Minibinder design against a DNA polymerase beta-like N-terminal domain

The target was a DNA polymerase beta-like N-terminal domain-containing protein from Dehalococcoidia.

Target sequence: MENAAVAQVFRDLADVLERKKENPFKIRSYRRAAETIEVLPVQLEQVVSEGRLRELPGVGEAIARKITEILTTGRLQKLEELRAEMSGK

Starting binder: QDFDEKFVGFREFEDEKYTFEMEVFLETSEKEEFYEINLDAYDKKTGEFIATINKRIDVKDVKMTDEKMEEIFKNLIKEFLKKQ

Co-folded model of the target and the binder:
Amino acid sequence: MENAAVAQVFRDLADVLERKKENPFKIRSYRRAAETIEVLPVQLEQVVSEGRLRELPGVGEAIARKITEILTTGRLQKLEELRAEMSGK
Amino acid sequence: QDFDEKFVGFREFEDEKYTFEMEVFLETSEKEEFYEINLDAYDKKTGEFIATINKRIDVKDVKMTDEKMEEIFKNLIKEFLKKQ
């Protein structure tokens, strides 16, 4: 999966959270993760294989687990749940 | 495992060389509850990212007060500086 596609998942997550008026630091954390991933000079999958995700700016354990989910499944369950909630309203 | 992230606190400090920011989130799932702590360091003059230090602390191991967050912040800055 291309780094830009993974970064877009985090931007989409931040956008949904912003529409729900979530905490600004939470929204910022996802946008920072997207920026970090998009400008990464190596494939994100290589960083995962080297066990170095948590050395990236803005990437802690929770975001690293989300990255791994996206890379292994092509999806992020949290984002799909939030989108379903928004569609029902 | 699906985690809900709740913002807990933010600290920042700068000196002549660096800008430091620390964020604390409470991460919760059906099976786990822990604080996620991220310290980011930037070059003060250029604004460029230098390094991050991230830590996990189980909720049972700490009372996450403002005073505790300040203590953690100072300790993480020291850890960063030792690596420089």

All structures and effects described here were predicted by computation, not measured.

Round 1 tried F25W on binder strand 2, where the phenylalanine lay against target F25, K26 and S29. The edit was predicted to be beneficial and gave the current lead. W25 kept K26 and S29 but left target F25, while binder E23 gained a hydrogen bond to S29. The larger ring may have seated the sheet better.

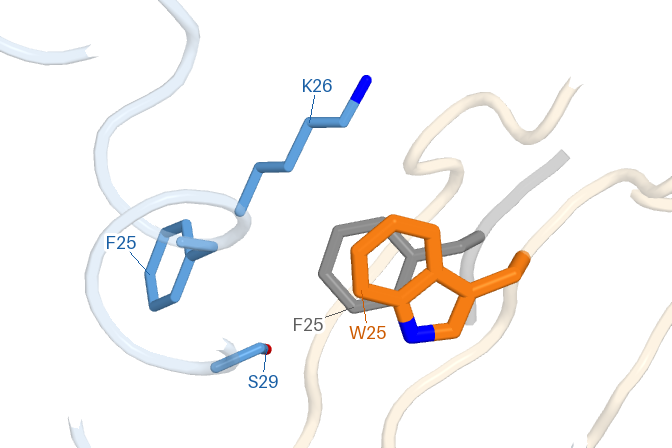
F25W beside target F25, K26 and S29, with old side chains gray, new ones orange and target residues blue. Each close-up shows one of several predicted models, with close polar atoms joined by dashes; the text counts only contacts that most of the models share.

Round 2 combined F3M and E5Q. Loop residue F3 touched target R65, and E5 on strand 1 made salt bridges to R65 and K66, besides contacting K26, Y30 and A62. The pair was predicted to be strongly deleterious and was dropped. No reliable pose emerged; lost charge pairing was a possible cause.

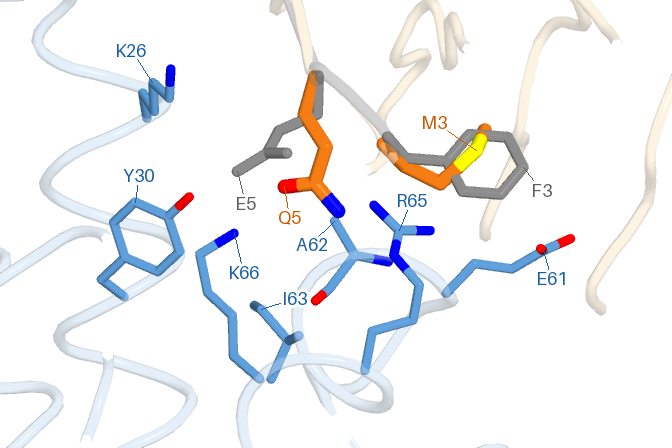
E5Q and F3M overlaid on the lead's pose, near target K26, Y30, R65 and K66.

Round 3 made F3M, W25G, E27Q and F34W. On the target, F3 touched R65, W25 touched K26 and S29, E27 (strand 2) paired with R65, and F34 (strand 3) rested on E61. Predicted binding diminished sharply, so the lead stood. The binder could not be placed with confidence. Glycine removes packing surface and suits strands poorly, though any of the edits could have contributed.

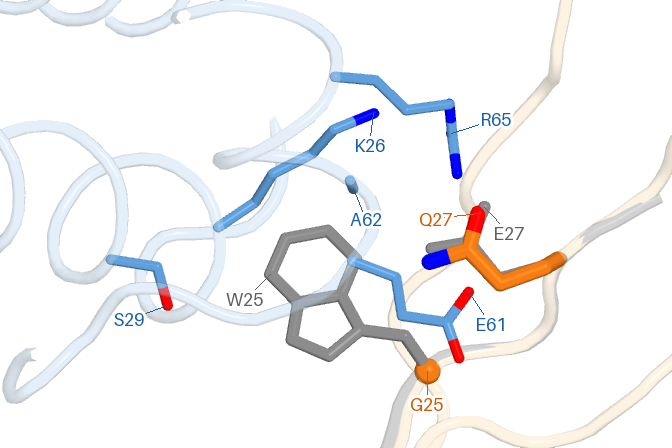
E27Q and W25G overlaid on the lead's pose, near target K26, S29 and R65.

Round 4 introduced E23N, E36R, D40T and R56M across strands 2 to 4. E23 hydrogen-bonded to target S29, E36 to the backbone of E61 and A62, and D40 to that of G58; R56 paired with E61. The set was predicted to be highly deleterious and was discarded. Its pose was uncertain, but arginine probably suited position 36 poorly, since the start of a helix tends to favor negative charge.

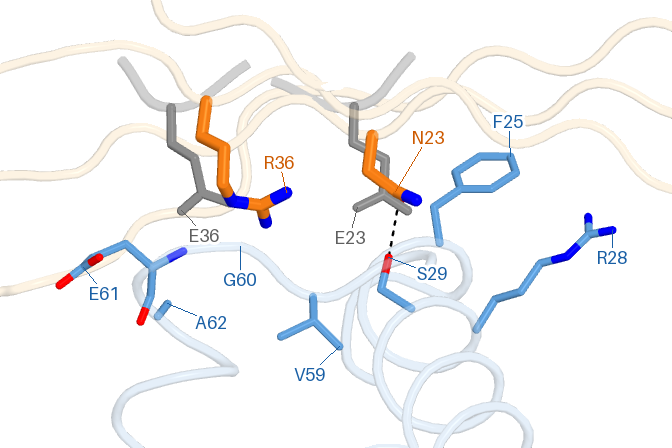
E36R and E23N with target S29, G60, E61 and A62.

Round 5 tried E23Q and E36D, at the same contacts with target S29 and the G60–A62 stretch. Together they were predicted to boost binding greatly, and the variant became the current lead. Q23 kept the S29 hydrogen bond. D36 still bonded to the E61 backbone and, despite the like charge nearby, added a salt bridge to target R54. That bridge may explain the gain, although neither edit was tested alone.

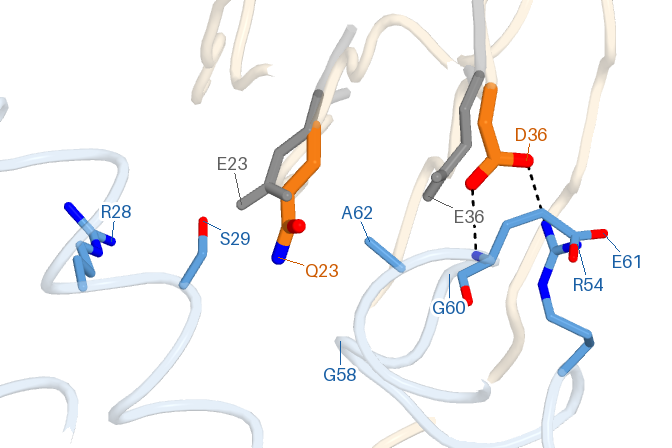
E36D and E23Q with target S29, R54, G60 and E61.

Round 6 paired F7W on strand 1 with Y42V on strand 3. F7 lay against target N23, F25 and K26, and Y42 against P57. The predicted effect was severely deleterious, and neither was kept. W7 lost K26 and V42 made no lasting contact, suggesting that valine was too short, tryptophan fitted awkwardly, or both.

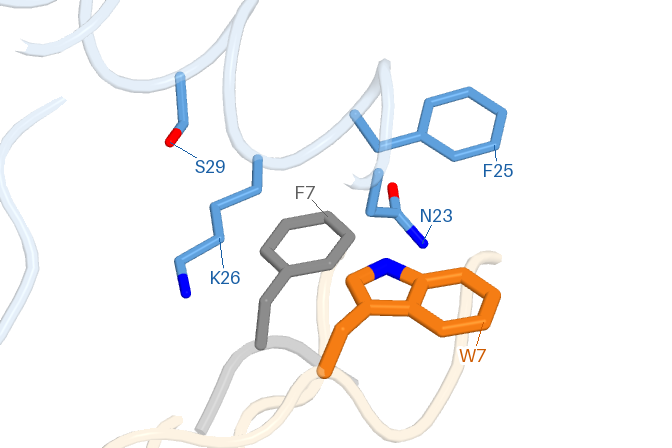
F7W with target N23, F25 and K26.

Round 7 made F10Y, F34Y, D40T and N54H. F10 (strand 1) touched target F25 and R28, F34 touched E61, D40 contacted P57 and the G58 backbone, and N54 (strand 4) only grazed target R54. The combination was predicted to be beneficial and took over as the current lead. Y10 added a hydrogen bond to R28, Y34 scarcely reached E61, and T40 kept P57. H54 lay against target R54 and hydrogen-bonded to its side chain and backbone, a plausible but unisolated source of the gain.

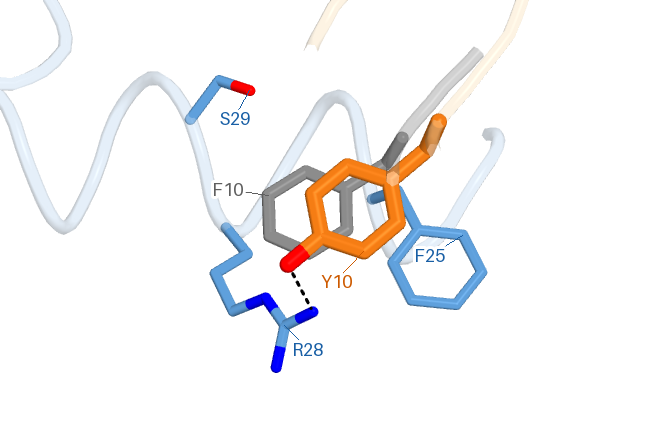
F10Y with target F25, R28 and S29.

Round 8 tried F3Q, E21M, E27W and H54R. F3 and E27 engaged target R65, E21 (strand 2) paired with R32, and H54 held target R54. These edits were predicted to diminish binding greatly and were set aside. No dependable pose was found. Removing acids and adding an arginine probably clashed with this arginine-rich surface.

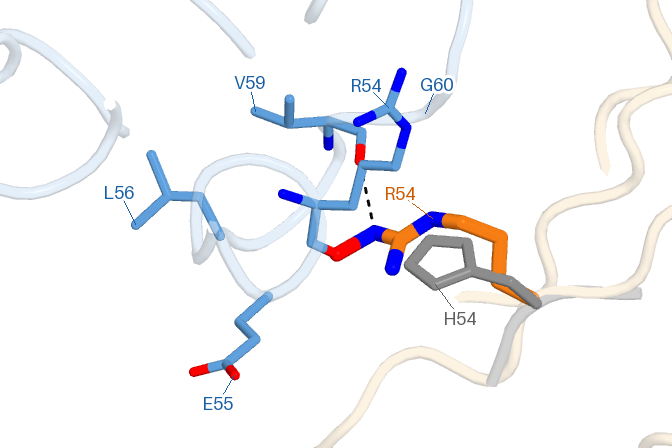
Binder H54R with target R54, E55 and L56.

Round 9 tested E5Q alone, where the glutamate touched target A62 and bridged to R65 and K66. It was predicted to be strongly deleterious, leaving the lead unchanged. Q5 kept A62 but offered only a hydrogen bond to K66. Because the side chains are similar in size, the missing charge was the likely cause.

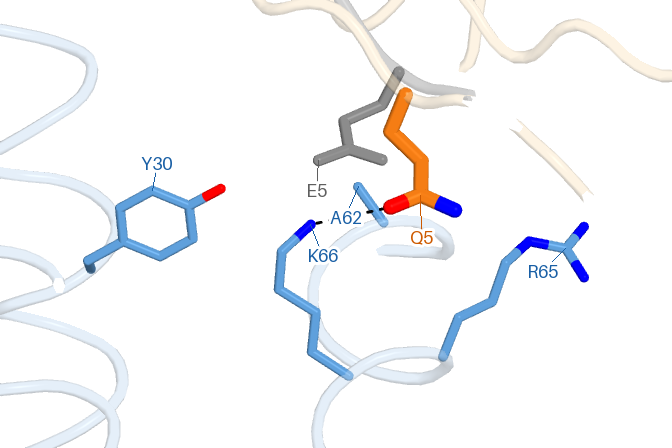
E5Q with target A62, R65 and K66.

Round 10 made T52I on strand 4, where threonine touched target E55. A boost in binding was predicted, and this became the current lead. I52 extended to P57 and G58, while binder Q23 and T40 gained hydrogen bonds to the G58 backbone. The larger nonpolar side chain seemingly fitted this loop more closely.

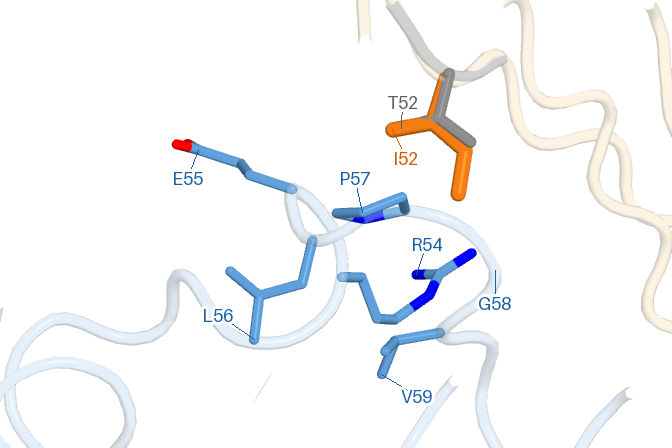
T52I with target E55, P57 and G58.

Round 11 tried I52Y at that contact with target E55, P57 and G58. Tyrosine was predicted to diminish binding sharply, so isoleucine stayed. Y52 lay along L56 to V59 and hydrogen-bonded to the V59 and G60 backbone, but Q23 and T40 lost their bonds to G58. The bulky ring may have displaced its neighbors from the loop.

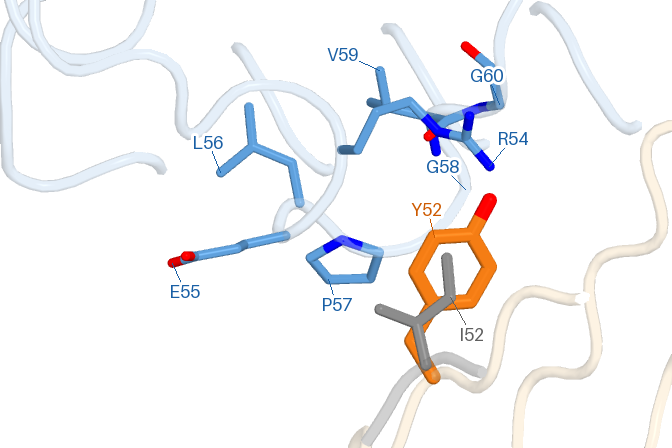
I52Y with target L56 through G60.

Round 12 combined E5D and Y10F. E5 bridged to target R65 and K66, and Y10 touched F25 and hydrogen-bonded to R28. The pair was predicted to be neutral and was not adopted. D5 kept only the K66 bridge, and F10 kept its packing without the hydrogen bond. Charge at position 5 apparently mattered more than length.

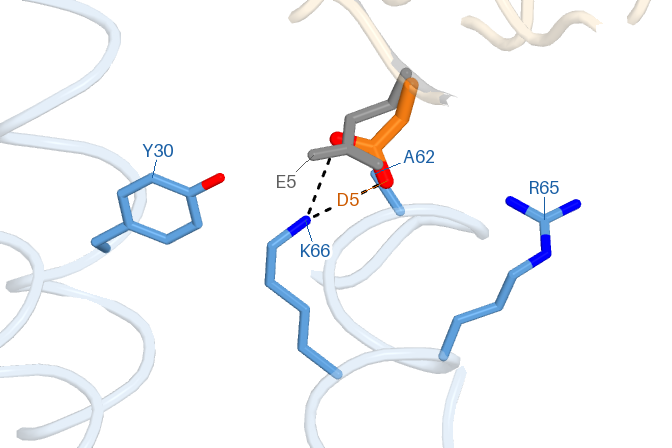
E5D with target A62, R65 and K66.

Round 13 made E5R, Y10W, E12D and F49H. E5 paired with target R65 and K66, Y10 contacted F25 and R28, E12 (strand 1) paired with R28, and loop residue F49 touched P57. The variant was predicted to be very deleterious and went no further. Its placement was unreliable. Charge reversal at position 5 was the leading suspect, given round 9.

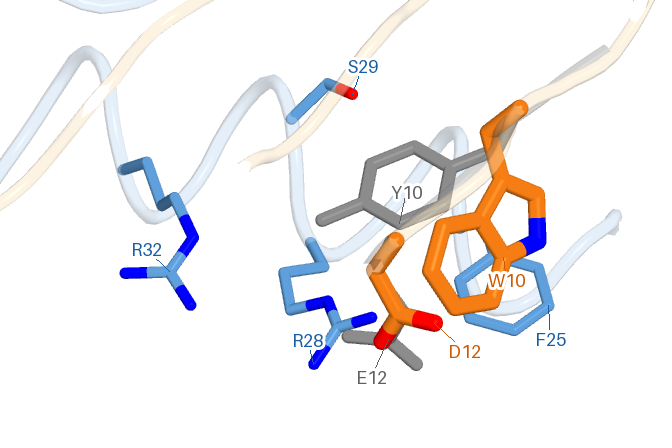
Y10W and E12D overlaid on the lead's pose, near target F25 and R28.

Round 14 tried Q23N, T40N, F49M and I52Y. Q23 bonded to target S29, Q23 and T40 to the G58 backbone, and T40, F49 and I52 touched P57. A steep fall in binding was predicted, and the lead was retained. N23 and N40 made only marginal contact, M49 kept P57, and Y52 bonded to the V59 backbone. The G58 hydrogen bonds vanished as in round 11, so I52Y alone might have accounted for the loss.

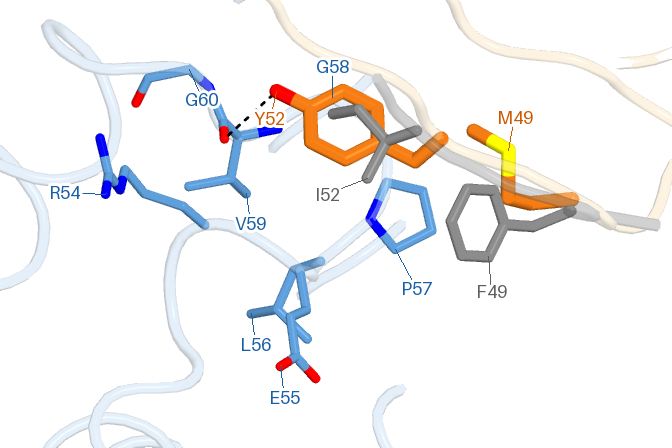
I52Y and F49M with target E55, P57 and V59.

Round 15 made D36H, where aspartate paired with target R54 and bonded to the E61 backbone. The edit was predicted to be deleterious and was not carried forward. H36 touched G60 and E61 and hydrogen-bonded to R54, but the salt bridge and backbone bond were gone, as was binder H54's bond to the R54 side chain. Negative charge again seemed preferable here.

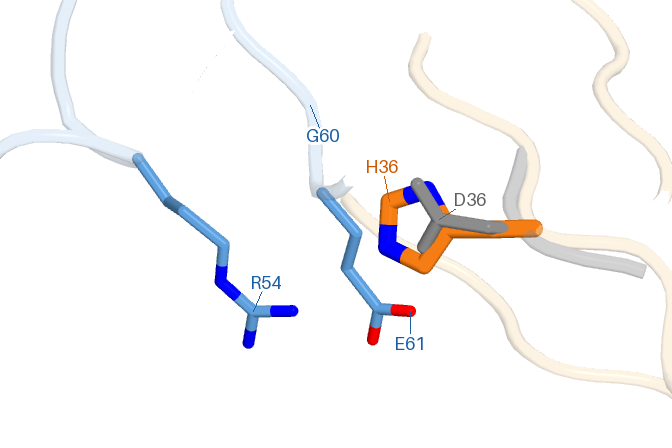
D36H with target R54, G60 and E61.

Round 16 tried Y10H, at the contact with target F25 and R28. The prediction was neutral, and Y10 stayed. H10 touched only F25, suggesting that this position's contact with R28 was dispensable.

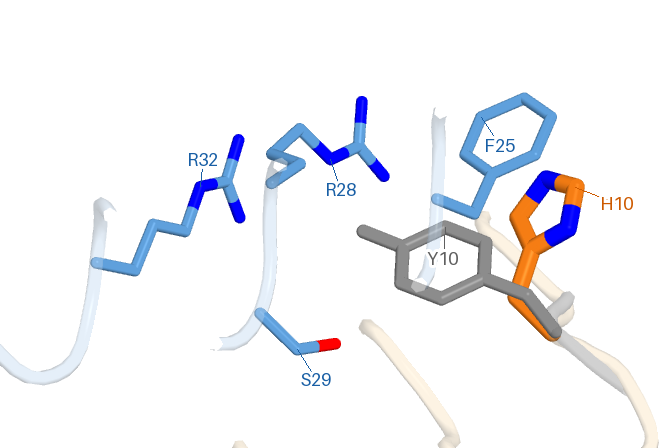
Y10H with target F25 and R28.

The best design overall came from round 10 and carried F10Y, E23Q, F25W, F34Y, E36D, D40T, T52I and N54H. It had a confidently modelled interface and was predicted to bind far better than the starting design.

Final binder: QDFDEKFVGYREFEDEKYTFEMQVWLETSEKEEYYDINLTAYDKKTGEFIAIIHKRIDVKDVKMTDEKMEEIFKNLIKEFLKKQ

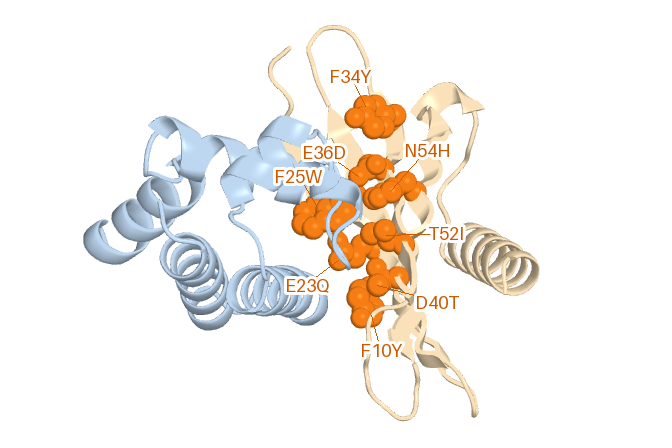
The final complex, with the target pale blue, the binder pale orange and changed side chains as orange spheres.

The predictions favored acids facing this target's basic residues, most clearly at binder position 5 (glutamate or aspartate, near target K66) and position 36 (aspartate, near target R54 and the E61 backbone). Binder E12, E21 and E27 paired with target R28, R32 and R65, though none was tested alone. Packing favored tryptophan at binder position 25, finally against target Y30 and A62, and isoleucine at 52, against the P57–G58 loop. Support for binder F7, Q23, T40, Y42 and H54 came only from combined edits, while position 10 tolerated tyrosine, phenylalanine or histidine. The predictions argued against neutralizing or reversing the charges at binder positions 5 and 36, and against tyrosine at 52, whose new contacts came at the expense of its neighbors' hydrogen bonds.